Designing a nanobody against a RidA family protein

An arginine sits in a surface loop of a RidA family protein from Actinomycetota, offering a binder a positive charge, a long side chain to lean on and an accessible backbone. This protein is our target, and the binder is a nanobody. Every structure and binding effect here is computed, not measured.

Target sequence: MDRPMTRHHMFDPEGLPDAKGFSYGAVAAPGRTLYLAGITAEQPDGSFPDGIVAQFAEACRRVTRVIAEAGGDPSDLVSMTIYTTDVAGYKAHLRELGEAWREVFGRHYPPLALIGVAELFERDALIELVSVAVVPDRQPE

Starting nanobody: QVQLQESGGGLVQPGGSLRLSCAASGSISSINRMGWYRQPPGKQREWVATIYSSGILDYADSVKGRFAISRDNAKNTVYLQMNDLKPEDTAVYYCNAITDDYSSWGQGTQVTVSS

Predicted starting complex, target first:
């Protein structure tokens, strides 16, 4: 049984430049708002996967782990800001980053921003994701 | 479109094992990942395990070490091996597939763990 990619309303106003890999706006369906902490690919021993694509893929999977814990699924992601210390590296790997995104979220493209920063809290972090989701209301027991 | 058919559910005693199967058919080349969810009686559906197209596996804490997800690409089938079953594992288990354009769900298979 197939369902729409997301129950939330994603939209792009006429007259803005074409959105590629994101939507300009999202209006959440009714639900509970989930605010996620900034998520990196830091492993339990403090190490990081090698390279921005591997770090991005792992961080995305962790975002969905937090959403699942709250009773949602990946289509409940409604906003994400992607912070990186290496904007040039991000741009050099757009295809691979897009493939990593689709493996985790499919063609679900909520509002996204990519922002370069001087550094992240952990020195070896290349990327950190700050996200908001809206998950379904709890069902009566 | 992708169609999913679960099988392998049943009644088992605590400590026992079951193997669930989810056969995928239709537009299967578009699947990015498959996974298992479960809905315990009177509770919300909860995530159990995921296998990504890359081969990466992920598990909910409550089943880690007891359950194993795997895939047979020749049969387009994903399995959930469930060992050391406990009464709290009682639920309807649903297979899920995510494609680029939509998510697909099976109709579910009942697992009951009872003395």
């Amino acid at each position: 049984m197939d369902r729409p990619m997301t129950r939330h309303h994603m939209f792009d106003p006429e007259g803005l430049p074409d959105a590629k890999g994101f939507s300009y706006g999202a209006v959440a369906a009714p639900g509970r708002t989930l605010y996620l902490a900034g998520i990196t690919a830091e492993q339990p021993d403090g190490s990081f996967p090698d390279g921005i694509v591997a770090q991005f893929a792992e961080a995305c999977r962790r975002v969905t782990r937090v959403i699942a814990e709250a009773g949602g699924d990946p289509s409940d992601l409604v906003s994400m800001t992607i912070y990186t210390t290496d904007v040039a590296g991000y741009k050099a790997h757009l295809r691979e980053l897009g493939e990593a995104w689709r493996e985790v979220f499919g063609r679900h493209y909520p509002p996204l921003a990519l922002i370069g920063v001087a550094e992240l809290f952990e020195r070896d972090a290349l990327i950190e994701l700050v996200s908001v989701a809206v998950v379904p209301d709890r069902q009566p027991e | 479109q992708v169609q999913l058919q679960e099988s392998g559910g049943g009644l088992v005693q605590p400590g026992g094992s079951l193997r669930l199967s989810c056969a995928a058919s239709g537009s299967i080349s578009s699947i990015n990942r498959m996974g298992w969810y479960r809905q315990p009686p009177g509770k919300q559906r909860e995530w159990v395990a995921t296998i990504y197209s890359s081969g990466i596996l992920d598990y909910a804490d409550s089943v880690k070490g007891r359950f194993a997800i795997s895939r047979d690409n020749a049969k387009n089938t994903v399995y959930l091996q469930m060992n050391d079953l406990k009464p709290e594992d009682t639920a309807v288990y649903y297979c899920n597939a995510i494609t680029d354009d939509y998510s697909s769900w099976g109709q579910g298979t009942q697992v009951t763990v009872s003395s």

Numbering runs sequentially along each chain, without an antibody scheme. That arginine is target R107, initially paired with D100 and D101 in the nanobody's third binding loop, CDR3. Binder R33 in CDR1 and Y52 in CDR2 both meet target V104. A script makes each candidate by swapping residues in the best design so far, called the reference. Swaps are always in the binder.

What happens with R33→A, Y52→N, D101→K and S103→R? R33 touches target P74 and V104, and Y52 touches target R61, E103 and V104. D101 pairs with target R107, while S103 shares a backbone hydrogen bond with target R3.

Prediction: Computed binding goes down sharply, and no reliable pose emerges. Lost packing and a lysine facing target R107 are both plausible causes.

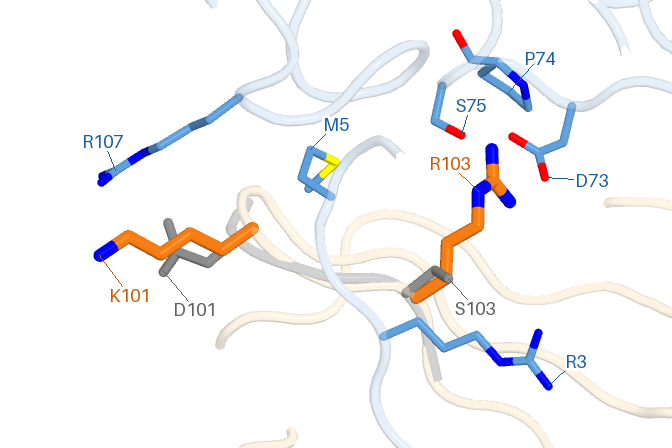
S103→R and D101→K are overlaid on the reference pose, with old side chains gray, new ones orange and target residues, including R3 and R107, blue. Each close-up shows one of several predicted models, with close polar atoms joined by dashes; the description keeps to bonds found in a majority of the models.

How about R33→S, Y52→F, I98→V and D100→S? R33 hydrogen-bonds to the backbone of target V104, a residue Y52 also touches. I98 has no steady partner, and D100 forms salt bridges with target R102 and R107.

Prediction: A large predicted loss. The nanobody cannot be placed with confidence, perhaps partly because serine lacks the charge for those salt bridges.

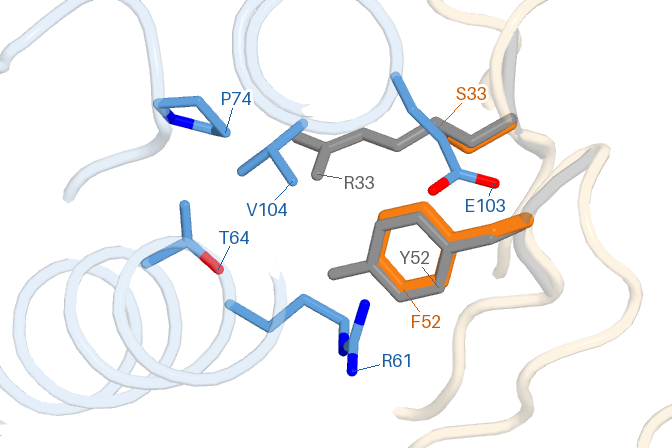
Y52→F and R33→S are overlaid near target R61, P74 and V104.

What do R33→Y and Y102→V do? R33 lies against target P74 and V104, and Y102 against target D2.

Prediction: Computed binding goes up, and this candidate becomes the reference. Y33 rests on target P74, V102 has no steady contact, and the pose shifts. Binder Y37 and Y52 gain hydrogen bonds to the backbones of target G72 and R61, and binder N32 meets target G106, while some contacts with target E103 disappear. The new seating may explain the gain, though neither swap is tested alone.

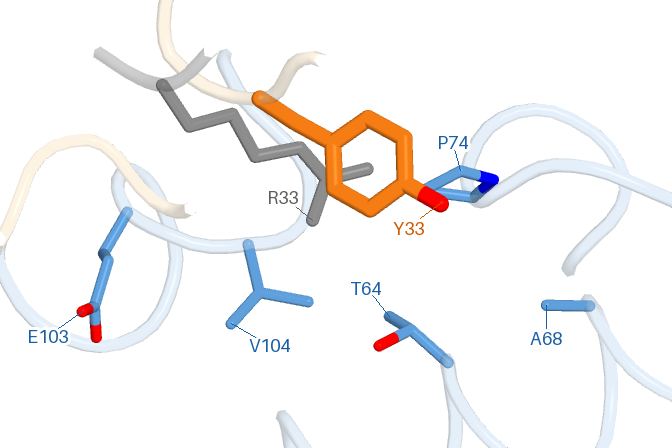
R33→Y is shown with target A68, P74 and V104.

What follows from Y33→I, I98→V, D100→Y and V102→Y? Y33 and I98 now both touch target P74, D100 holds target R107 by charge and backbone, and V102 has no regular partner.

Prediction: The set is predicted to be very harmful, leaving no dependable pose. It probably thins the packing around target P74 while removing a charge pair.

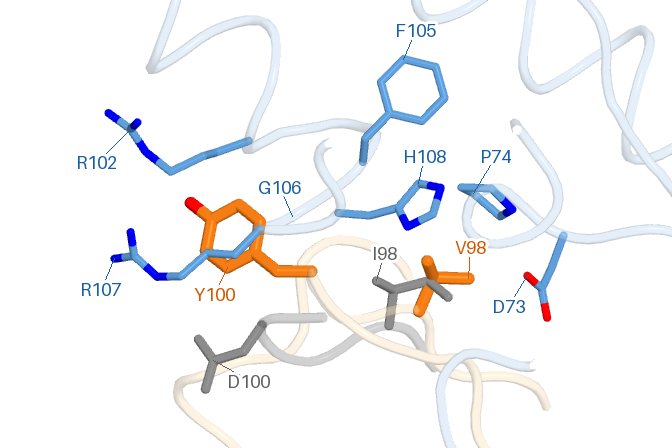
D100→Y and I98→V are overlaid beside target P74 and R107.

And Y33→K with Y52→L? Y33 covers target P74. Y52 lies against target R61, E103 and V104, and hydrogen-bonds to target T64 and the R61 backbone.

Prediction: The pair is predicted to destabilize the complex severely, and the pose is unresolved. A charged lysine beside a nonpolar proline may be costly, but its effect cannot be separated from the leucine's.

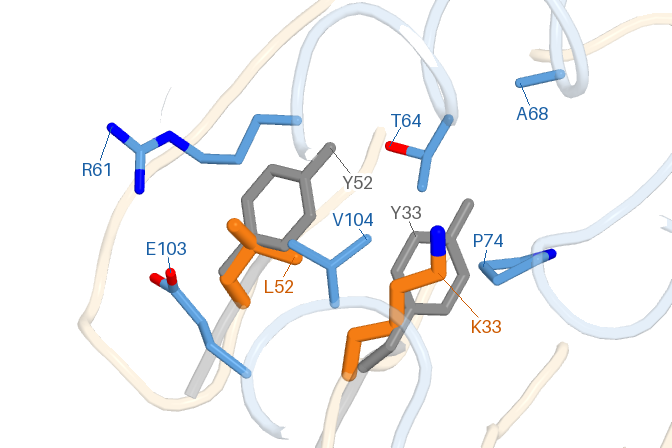
Y52→L and Y33→K are overlaid among target R61, T64 and P74.

Where do Y52→W, S54→D and S104→H lead? Y52 sits by target R61 and T64, S54 hydrogen-bonds to target E103, and S104 makes no lasting contact.

Prediction: Computed binding drops steeply, with no trustworthy pose. Tryptophan may be too bulky here, and aspartate would bring a negative charge next to that of target E103.

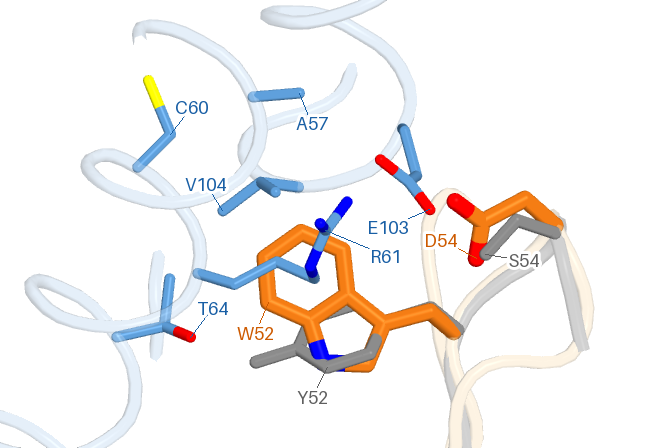
Y52→W and S54→D are overlaid near target R61, T64 and E103.

What if S54→Y and D100→F add two aromatic rings? S54 engages target E103, and D100 engages target R107.

Prediction: The swaps are predicted to diminish binding greatly. No clear pose results, and a likely factor is that phenylalanine cannot replace aspartate's attraction to arginine.

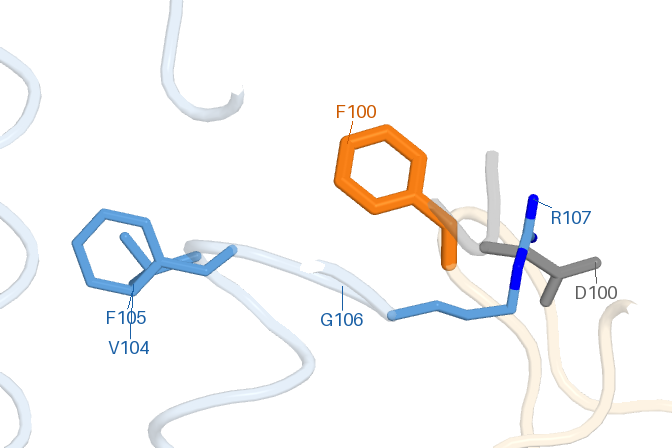
D100→F is shown with target F105, G106 and R107.

How does a candidate with Y33→S, Y52→F, D100→E and V102→Y fare? Y33 contacts target P74, Y52 bonds to target T64 and R61, D100 pairs with target R107, and V102 lacks a steady partner.

Prediction: The predicted loss is large and the placement uncertain. Glutamate keeps the negative charge, so charge at binder position 100 is not enough. Its extra length or the reduced bulk at position 33 could matter.

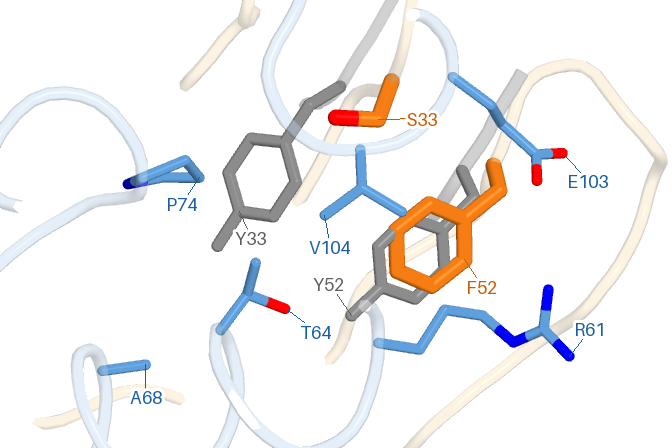
Y52→F and Y33→S appear with target R61, T64 and P74.

What comes of Y33→L, S53→N, T99→D and D101→G? Y33 rests on target P74, S53 grazes target E103, T99 has no consistent contact, and D101 leans on target R107.

Prediction: The combination is predicted to boost binding, and all four swaps enter the reference. L33 brushes target P74 and V104, G101 skims target S75 and the loop from F105 to H108, and N53 and D99 have no steady partners. Some contacts vanish, including the bond from binder Y52 to the backbone of target R61. The contacts do not explain the gain, although glycine may let CDR3 fit the target loop with less strain.

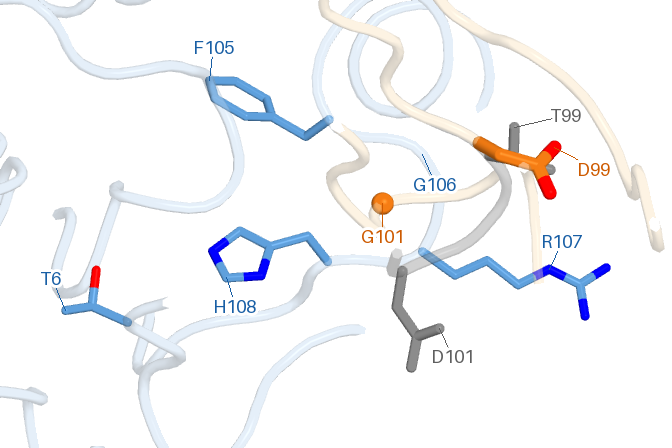
D101→G and T99→D are shown by target G106, R107 and H108.

What about L33→G, Y52→F, G101→D and V102→Y? L33 lightly touches target P74 and V104, and Y52 bonds to target T64. G101 skims the target's R107 loop, while V102 has no fixed partner.

Prediction: Computed binding falls a long way, and the pose is undefined. Removing the side chain at binder position 33 may leave a gap, while restoring one at 101 may crowd the loop.

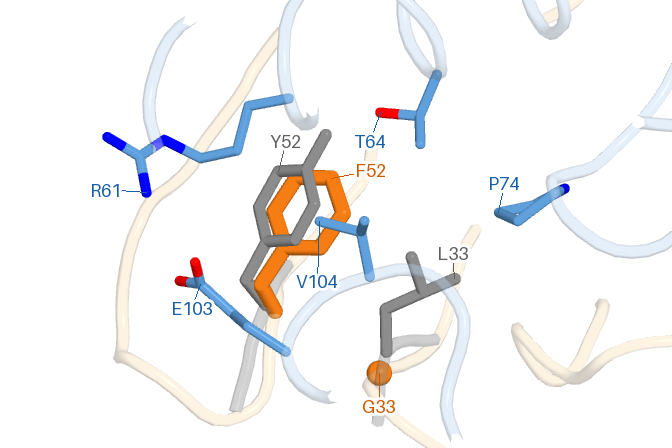
Y52→F and L33→G are overlaid near target T64, P74 and V104.

What is the effect of L33→M, Y52→L and Y59→L? L33 only just reaches target P74 and V104. Y52 contacts target R61, T64, E103 and V104, and Y59 grazes target R65.

Prediction: These swaps are predicted to stabilize the complex and are carried into the reference. M33 settles against target P74 and V104. L52 keeps tyrosine's packing partners without the bond to target T64, and L59 still grazes target R65. Binder N32 moves its hydrogen bond from the backbone of target R102 to that of V104.

Methionine's longer, flexible chain may fill this nonpolar patch better, though the credit is shared. Y52→L also appears in the earlier predicted loss with Y33→K, a reminder that a swap cannot be judged by the fate of one combination.

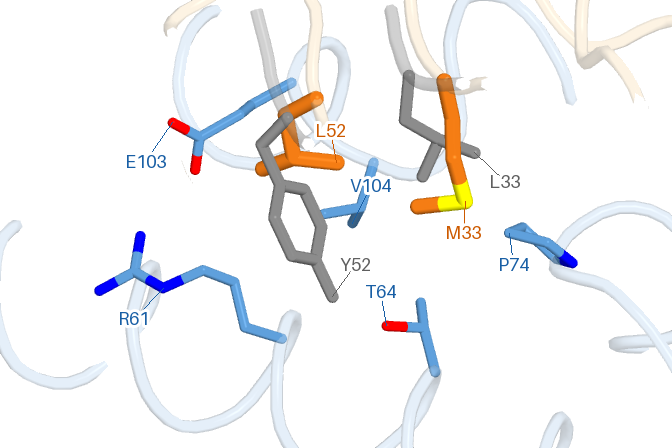
Y52→L and L33→M appear with target R61, P74 and V104.

What if M33→R and L59→Y restore two starting residues? M33 sits against target P74 and V104, and L59 is at the edge of target R65.

Prediction: This is predicted to be strongly harmful, with no convincing pose. The starting design accommodates arginine, but its charge may suit the patch poorly as the nanobody now sits.

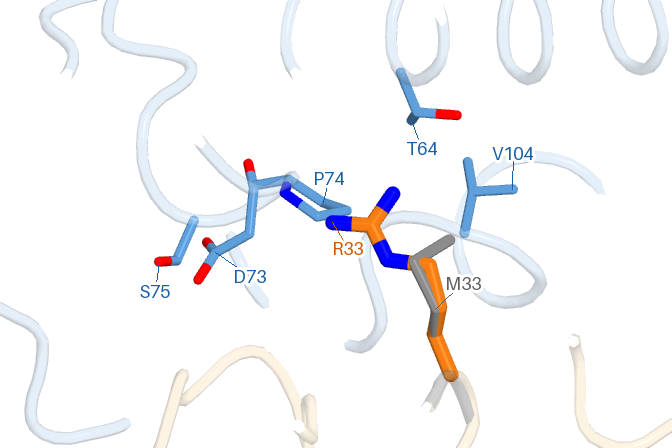
M33→R is overlaid beside target D73, P74 and V104.

How do L52→Y, L59→Y and G101→D compare? L52 touches target R61, E103 and V104, L59 brushes target R65, and G101 lies lightly along the target's R107 loop.

Prediction: Computed binding goes far down. Y52 regains its bond to target T64, Y59 stays marginal, and D101 presses on target H108. The pose shifts, so binder M33 leaves target V104 and binder D100 loses a hydrogen bond to the backbone of target R107. A side chain at position 101 may be nudging the nanobody out of place.

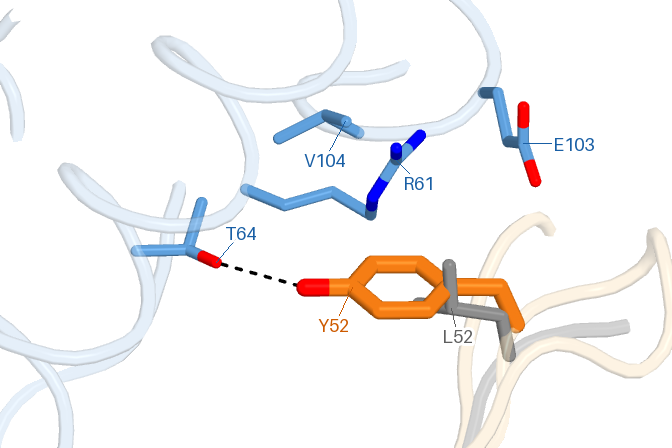
L52→Y is shown among target R61, T64, E103 and V104.

What do L52→E and G101→L bring? L52 rests against target R61, E103 and V104, and G101 passes close to target R107 and H108.

Prediction: They bring a large predicted loss and no settled pose. Glutamate could pair with target R61, but would also face acidic E103 and nonpolar V104. Leucine may not fit where glycine does.

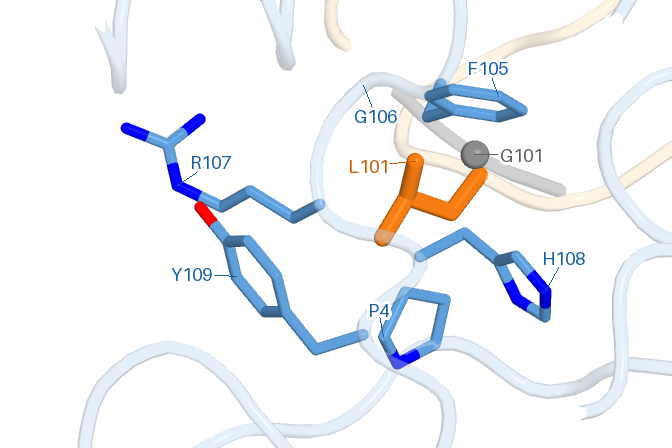
G101→L is overlaid by target F105, R107 and H108.

How does CDR3 respond to N96→Y, I98→Y, D100→Y and V102→Y? N96 hydrogen-bonds to target D73, I98 touches target D73 and P74, D100 grips target R107, and V102 now meets target P4.

Prediction: The tyrosines are predicted to diminish binding drastically. There is no reliable pose to inspect, but crowding and the missing salt bridge are reasonable suspects.

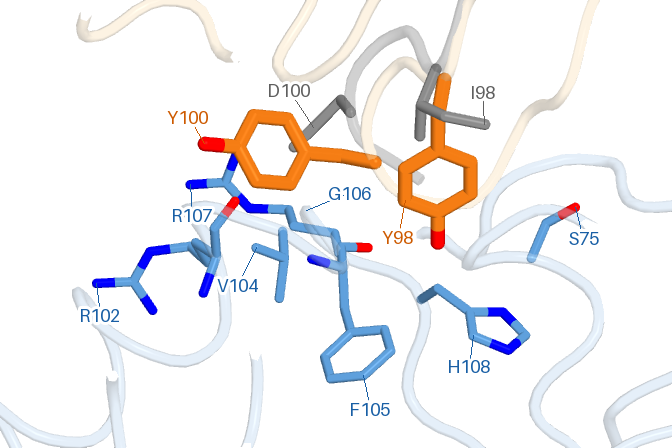
D100→Y and I98→Y are overlaid near target S75, V104 and R107.

What changes with M33→H, L59→Y and V102→Y? M33 spans target P74 and V104, L59 grazes target R65, and V102 touches target P4.

Prediction: Computed binding goes down, though less steeply than for the previous candidate. Y102 reaches target T6 as well as P4, and Y59 remains peripheral. H33 keeps target P74 but loses V104, suggesting that a rigid, polar ring covers this patch less well than methionine.

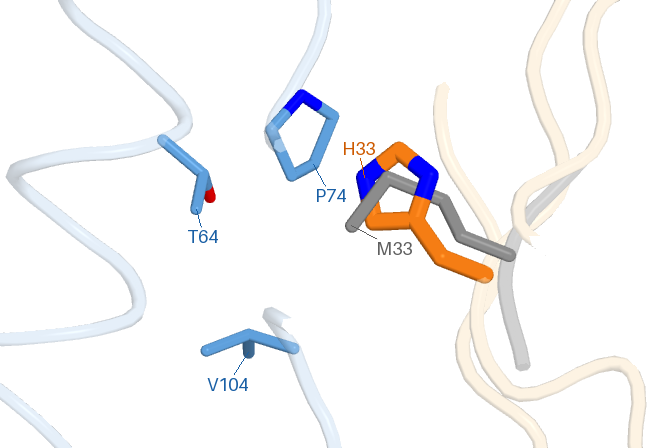
M33→H is shown with target T64, P74 and V104.

And what of I98→F with D100→Y? I98 lies against target D73 and P74, while D100 holds both the side chain and backbone of target R107.

Prediction: The pair is predicted to destabilize the complex greatly, leaving its arrangement uncertain. Tyrosine cannot make the salt bridge, and phenylalanine may overfill isoleucine's space.

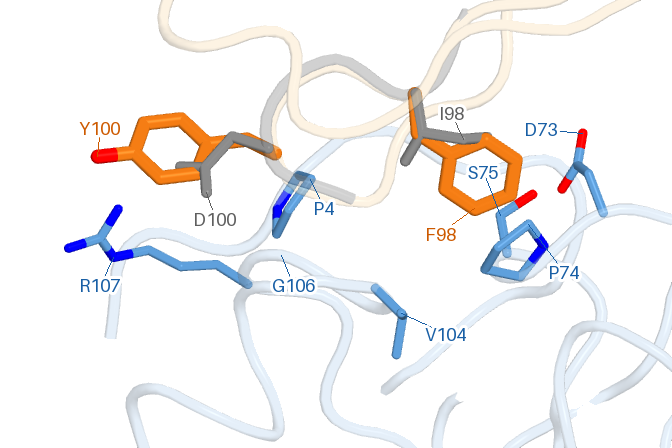
D100→Y and I98→F are overlaid beside target D73, P74 and R107.

The best design overall is the candidate that introduces L33→M, Y52→L and Y59→L. Its computed binding is far above that of the starting nanobody, from which it differs by R33→M, Y52→L, S53→N, Y59→L, T99→D, D101→G and Y102→V.

Final nanobody: QVQLQESGGGLVQPGGSLRLSCAASGSISSINMMGWYRQPPGKQREWVATILNSGILDLADSVKGRFAISRDNAKNTVYLQMNDLKPEDTAVYYCNAIDDGVSSWGQGTQVTVSS

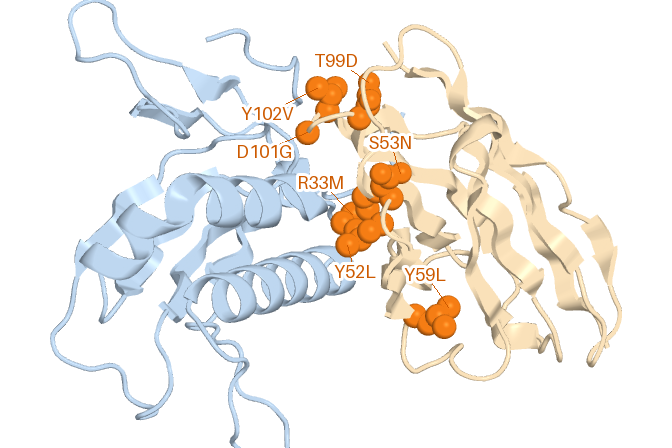
The whole final complex shows the target in pale blue and the binder in pale orange, with side chains that differ from the start as orange spheres.

So what does this target want? The predictions favor aspartate at binder position 100, gripping target R107 by charge and hydrogen bonds. Every candidate that replaces it shows a large predicted loss, although always alongside other swaps. They also favor glycine at 101 beside the target loop, a flexible nonpolar methionine at 33 across target P74 and V104, and leucine at 52 against target R61, E103 and V104, where tyrosine also serves in earlier references.

Around this core, the favored model keeps binder N96 and S103 hydrogen-bonded to target D73, and binder I98 against target P74. Acidic binder residues D58 and D61 pair with target R65. The framework takes part too, with binder W47 lying on the helix around target A68, and binder Y37 and R45 bonding to the backbone of target G72 and G71.

With the caution that no swap is tested alone, the predictions argue against tiny or positively charged replacements at binder position 33, acids near target E103, added bulk at binder position 101, and aromatic rings at binder positions 98 and 100. They favor snug nonpolar packing and a compact CDR3, with acidic side chains facing target R65 and R107.